# Side-chain swaps in a minibinder against a DNA alkylation repair protein

The starting design is a 77-residue minibinder that lays two helices against a DNA alkylation repair protein from Bacillota. All structures and outcomes here are computed rather than measured, so every statement about binding is a prediction.

Target: MTKRFTGEYAIRPLLKEHPQEVMKVLIDWSKDPNVHVRRLACEGVRIRLPWSEKIYVALDEFEHYAEILTNLKDDPEKFVQKSVGNNLNDLYKDAPEKADFLISEWQKTPTTKAQEWIIKHGRRNQK

Starting design: SIKYVFALLRMQRILIDAQTNIEENPGSEYFEENVEILEKMMELFFKAADIVIKGLNDDALVDYLIRRFERFRRRFR

The binder's first helix runs along target A10, P13, L14, E17 and H18. Its second covers a largely hydrophobic surface that includes target F5, I11, V25, W29 and V37, with salt bridges from binder E33 to target R4 and binder K40 to target D32. Each round alters the parent sequence, meaning the best design so far.

## Round 1: A7L, A18L and Y30A

Binder A7 rests on target P13 and E17, binder A18 on target F5, and binder Y30 on target K3 and R4. With A7L, A18L and Y30A, the binder is predicted to underperform the parent sequence by a wide margin. No reliable pose emerges, so contacts cannot explain the loss.

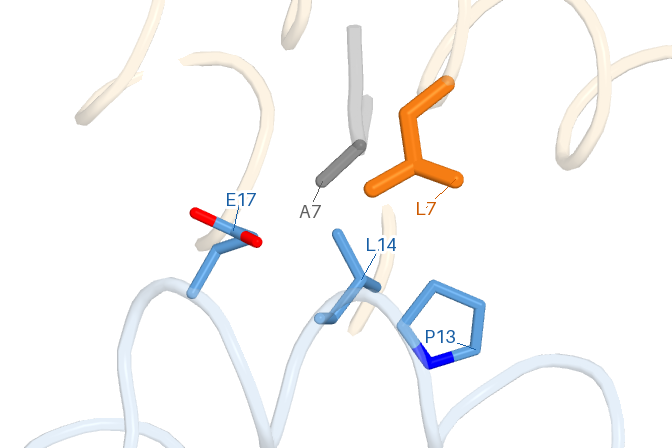
Binder A7L beside target P13, L14 and E17, with the old side chain gray, the new orange and target residues blue. In every panel, a dashed line is a polar contact in that particular model; the text counts only contacts that most of the models share.

## Round 2: L8Y, Y30H and E33I

Binder L8 touches target L14, binder Y30 meets target K3 and R4, and binder E33 bonds with target R4 and H36. Together, L8Y, Y30H and E33I are a large loss for predicted binding. The binder cannot be placed with confidence, and no single swap can be blamed.

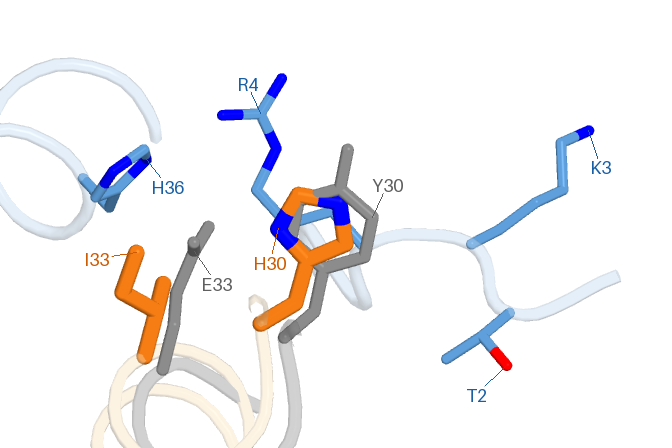
Binder Y30H and E33I near target K3, R4 and H36.

## Round 3: A48I

Binder A48, in the second helix, touches target L14. A48I is worth a look, because it greatly improves predicted binding, and it is carried forward. Isoleucine reaches target H18 and V22 as well as L14, probably filling hydrophobic space that alanine leaves empty. Binder V52 also meets target H18, and binder K3 forms a salt bridge with target E17.

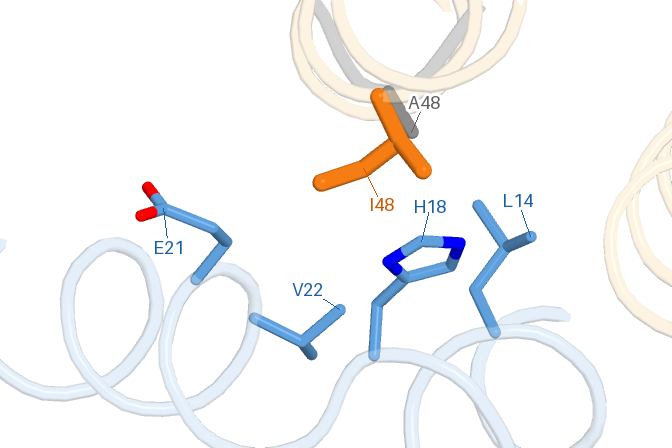
Binder A48I among target L14, H18, E21 and V22.

## Round 4: A7E, E43D and L44F

Binder A7 lies against target P13 and E17, binder E43 has no stable partner, and binder L44 sits among target I11, V22, V25 and W29. With A7E, E43D and L44F, the design is expected to bind less avidly than the parent sequence. Phenylalanine adds target L14, but the new glutamate only grazes the surface, and binder L8, R10 and M41 lose contacts. Added bulk may unseat the first helix.

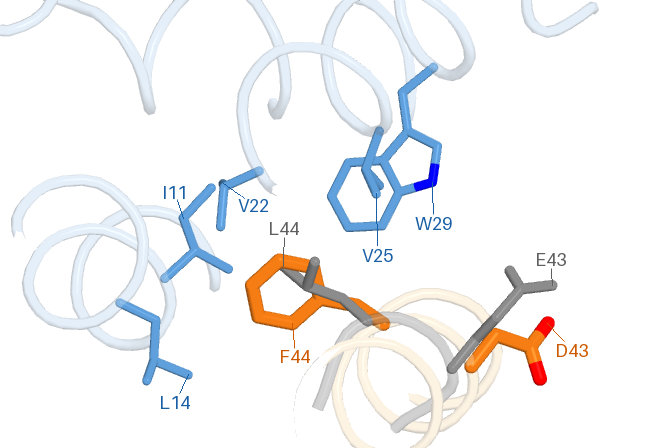
Binder L44F and E43D with target I11, L14, V22, V25 and W29.

## Round 5: N21L

Binder N21, late in the first helix, touches target M1. The binder with N21L underperforms the parent sequence in the prediction. Leucine finds no lasting partner here, so it may expose hydrophobic surface for no return.

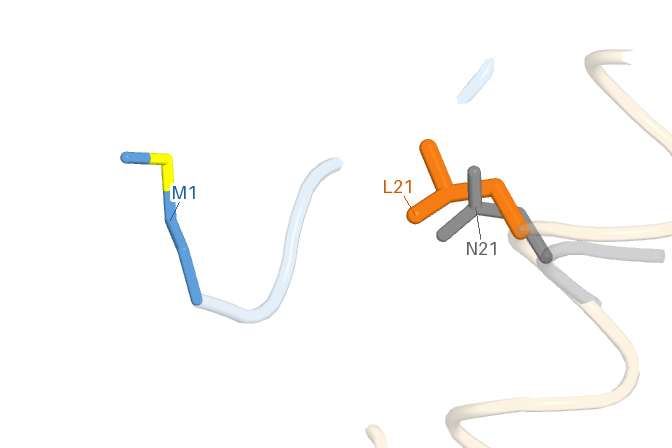
Binder N21L beside target M1.

## Round 6: E36D

Binder E36 hydrogen-bonds to target N34 while lying near the like-charged target D32. E36D is a loss for modelled binding. The shorter aspartate hardly reaches target N34, and plausibly keeps an unfavorable charge without the compensating bond.

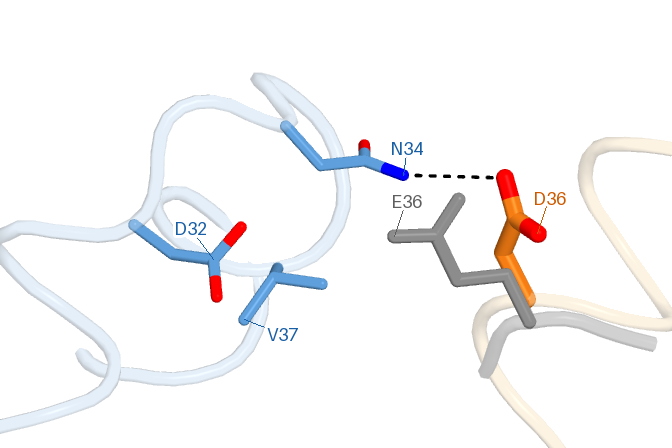
Binder E36D near target D32, N34 and V37.

## Round 7: Y4P

Binder Y4, near the start of the first helix, leans on target E17 and H18. Y4P merits attention because it improves predicted binding, and it joins the parent sequence. Proline keeps both contacts, although binder K3 loses its salt bridge to target E17. The contacts leave the gain unexplained, but a first helical turn often tolerates proline, and tyrosine may be too bulky here.

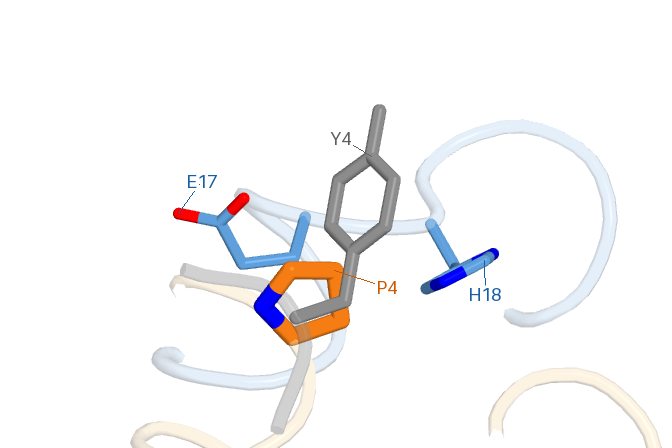
Binder Y4P against target E17 and H18.

## Round 8: I37V

Binder I37, in the second helix, fits against target F5, H36 and V37. The I37V design is expected to bind less avidly than the parent sequence. Of those partners, valine retains only target F5, suggesting that isoleucine's extra carbon helps span this patch.

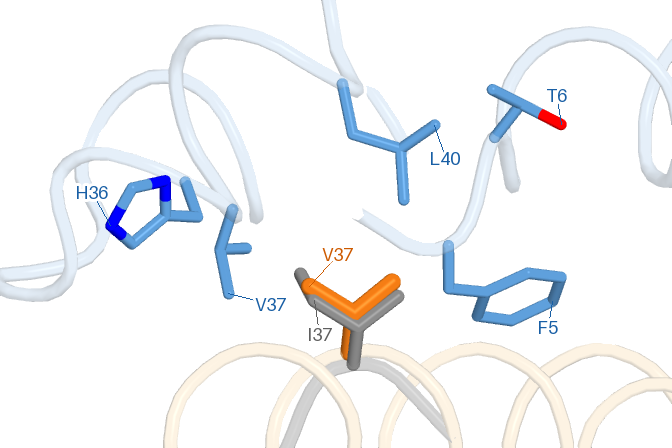
Binder I37V among target F5, H36, V37 and L40.

## Round 9: R10M, L38F and V52W

Binder R10, L38 and V52 touch target P13, F5 and H18, respectively. The binder with R10M, L38F and V52W is predicted to fall short of the parent sequence. Each new side chain keeps its partner, while binder L44 gains target L14 and binder E36 loses its hydrogen bond to target N34. The larger rings find no additional partners, but the cause of the loss is unclear.

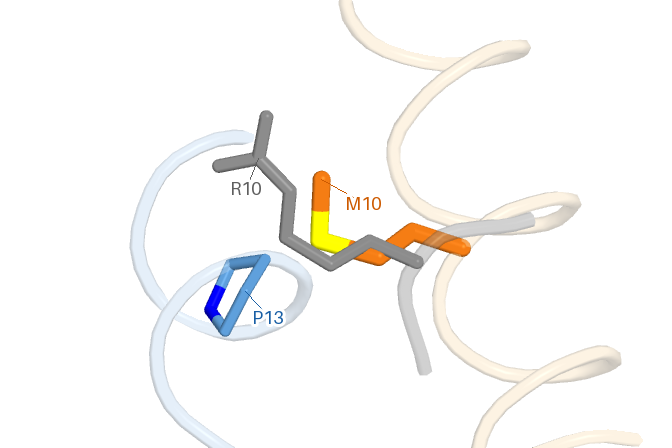
Binder R10M beside target P13.

## Round 10: K3R

Binder K3 now only brushes target E17. K3R is computed to be binding-neutral and is not kept. Arginine forms a salt bridge with that glutamate, but competition from water may leave the pair with little net value.

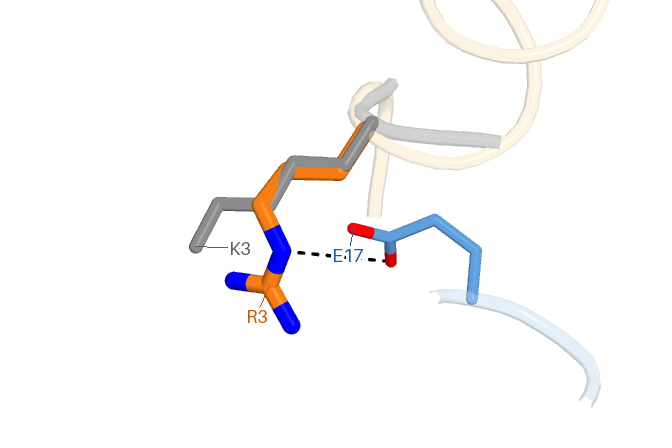
Binder K3R beside target E17.

## Round 11: N34E

Binder N34 hydrogen-bonds to the backbone of target K3 and F5 and rests against target R4 and F5. N34E is worth noting because it scarcely moves predicted binding, and the parent sequence stands. Glutamate keeps only the bond and packing with target F5, while binder Y30, E33 and M41 shed contacts. The link to target F5 may be the part that matters.

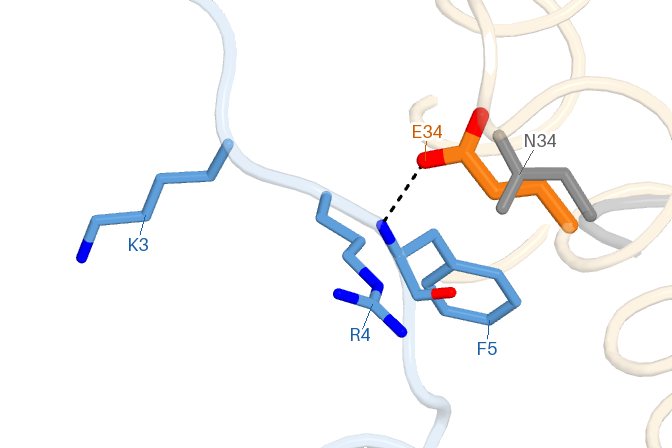
Binder N34E with target K3, R4 and F5.

## Round 12: A7M, L15A and E36F

Binder A7 contacts target P13, L14 and E17, binder L15 grazes target F5, and binder E36 hydrogen-bonds to target N34. With A7M, L15A and E36F, the design is expected to bind less avidly than the parent sequence. Methionine keeps the same partners, the new alanine has none, and phenylalanine replaces the bond with packing. Binder P4, L8 and R10 lose contacts, hinting again that bulk at binder position 7 displaces the first helix.

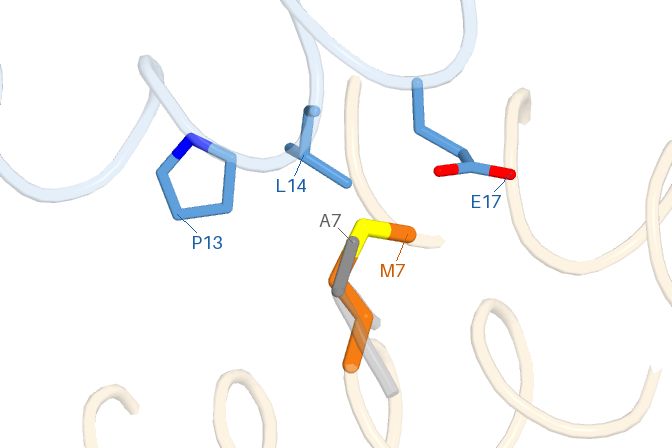
Binder A7M against target P13, L14 and E17.

## Round 13: N21S

Binder N21 has no persistent target contact in the current parent sequence. The binder with N21S roughly matches it in predicted binding, and the swap is dropped. Serine touches target M1 and hydrogen-bonds to its backbone, but holding a potentially mobile chain end may bring little benefit.

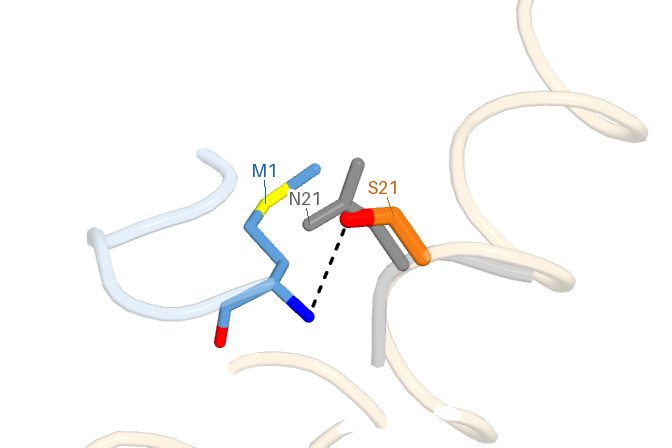
Binder N21S beside target M1.

## Round 14: K3R, T20R and K47F

Binder K3 skims target E17, binder T20 has no stable partner, and binder K47 lies on target V25. Combined, K3R, T20R and K47F are a large loss for modelled binding. The pose changes: binder R20 bonds to the backbone of target P33 and touches target N34, while binder R3 and F47 lack steady contacts. Since K3R alone is neutral, suspicion falls on the other swaps or the combination.

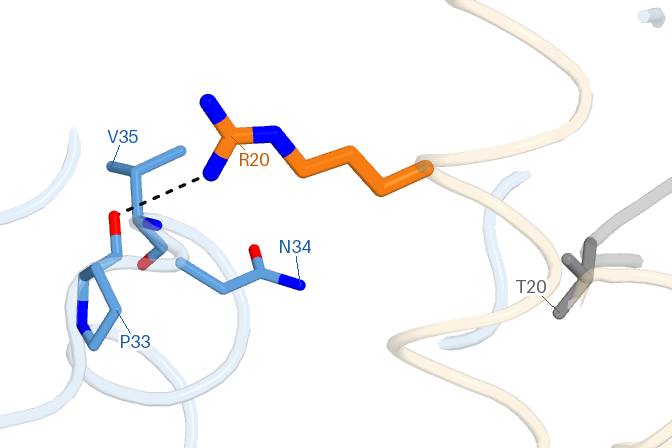
Binder T20R near target P33, N34 and V35, with the old binder overlaid on the new pose.

## Round 15: P4G

Binder P4 sits against target E17 and H18. P4G deserves a look because it leaves predicted binding about the same, so proline stays. Glycine makes only glancing contact with either residue. This suggests that the earlier gain comes more from removing tyrosine than from proline's packing or rigidity.

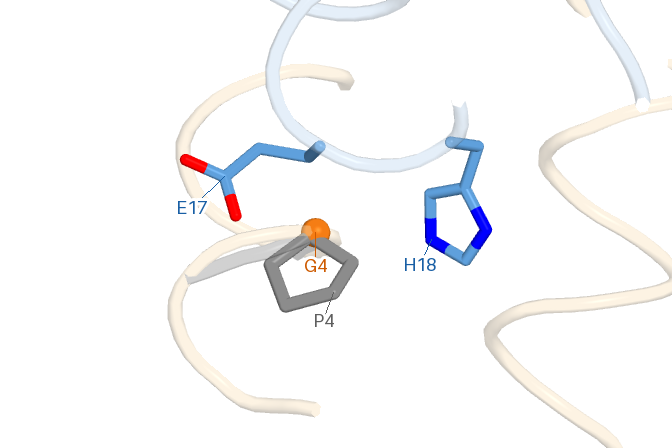
Binder P4G beside target E17 and H18.

## Round 16: K3R, N21L and M41A

Binder K3 grazes target E17, binder N21 lacks a steady partner, and binder M41 reaches target F5, G7, A10, I11 and W29. The binder with K3R, N21L and M41A is predicted to outbind the parent sequence, and all three swaps are kept.

Arginine forms a salt bridge with target E17, leucine now finds target K3, and alanine just brushes target W29. Binder M11 gains target A10 and I11. Earlier, K3R alone is neutral and N21L alone harmful, so shrinking binder M41 may let the helices settle differently, although M41A is never tested alone.

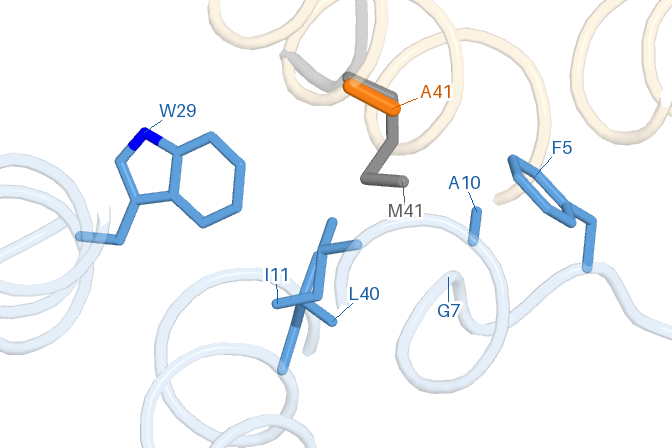
Binder M41A among target F5, G7, A10, I11 and W29.

## Round 17: I14S, E36V and K47F

Binder I14 touches target A10, binder E36 lies close to the like-charged target D32, and binder K47 rests on target V25. Together, I14S, E36V and K47F are a gain for predicted binding and are carried forward. Serine and phenylalanine keep the old partners, valine lightly touches target N34 and V37, and binder L21 gains target R4. Relief of charge repulsion and a more hydrophobic cover for target V25 could both contribute, but their shares cannot be separated.

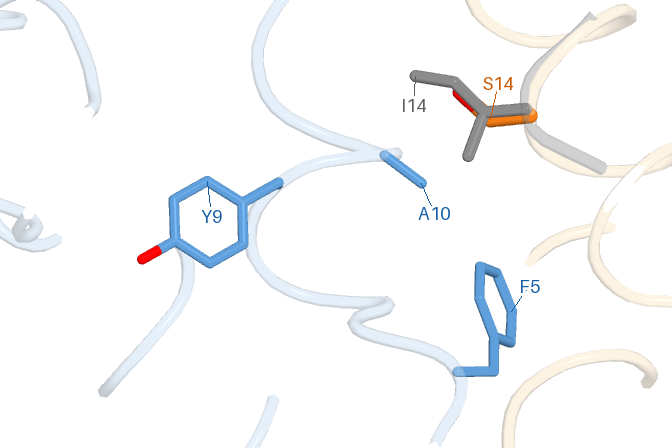
Binder I14S near target F5, Y9 and A10.

## Round 18: E33R, I37L and L38E

Binder E33 forms a salt bridge with target R4, binder I37 contacts target F5, H36, V37 and L40, and binder L38 touches target F5. With E33R, I37L and L38E, the design is expected to bind far less avidly than the parent sequence. It adopts another pose, in which none of the new residues holds a contact. A positive charge facing target R4 and an acid beside target F5 probably both disfavor the original arrangement.

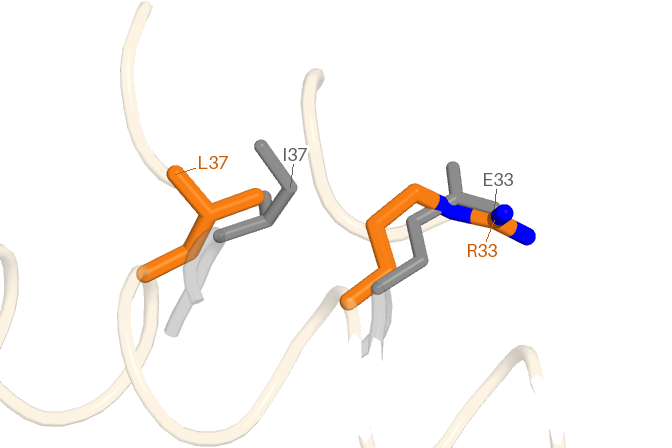
Binder I37L and E33R, with the old binder overlaid on the new pose.

## The final design

The best design comes from round 17 and carries K3R, Y4P, I14S, N21L, E36V, M41A, K47F and A48I. It is predicted to bind far better than the starting design, through a confidently modelled interface.

Final design: SIRPVFALLRMQRSLIDAQTLIEENPGSEYFEENVVILEKAMELFFFIADIVIKGLNDDALVDYLIRRFERFRRRFR

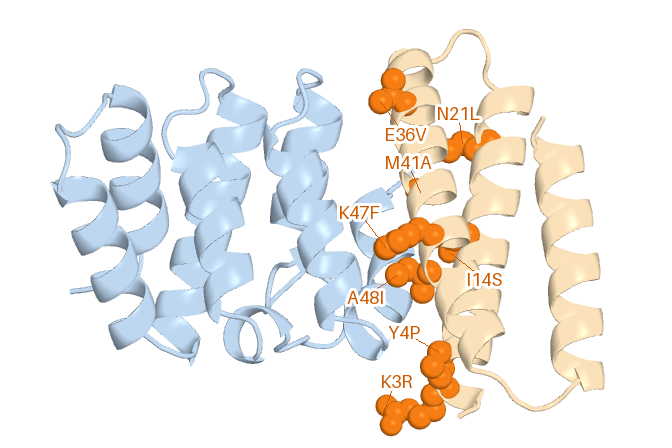
The final complex, with the target pale blue, the binder pale orange and side chains that differ from the start as orange spheres.

## What this target wants from a binder

The predictions favor a hydrophobic face on the second helix. The clearest cases are isoleucine at binder position 48, against target L14, H18 and V22, and isoleucine over valine at binder position 37, against target F5, H36 and V37. Binder L38 and L44 extend this face, while binder E33 and K40 pair with target R4 and D32, and binder N34 bonds to the target backbone.

Along the first helix, the predictions favor small residues: proline or glycine at binder position 4 and, less certainly, alanine at 7. Binder S14, L21, V36, A41 and F47 are supported only in combination. Extra polar bonds from binder positions 3 and 21 bring no clear predicted gain by themselves.

The binder residues to avoid are tyrosine at 4, aspartate at 36 and valine at 37. Grouped swaps also argue, more tentatively, against bulk at 7, arginine at 20 or 33, and an acid at 38 beside target F5.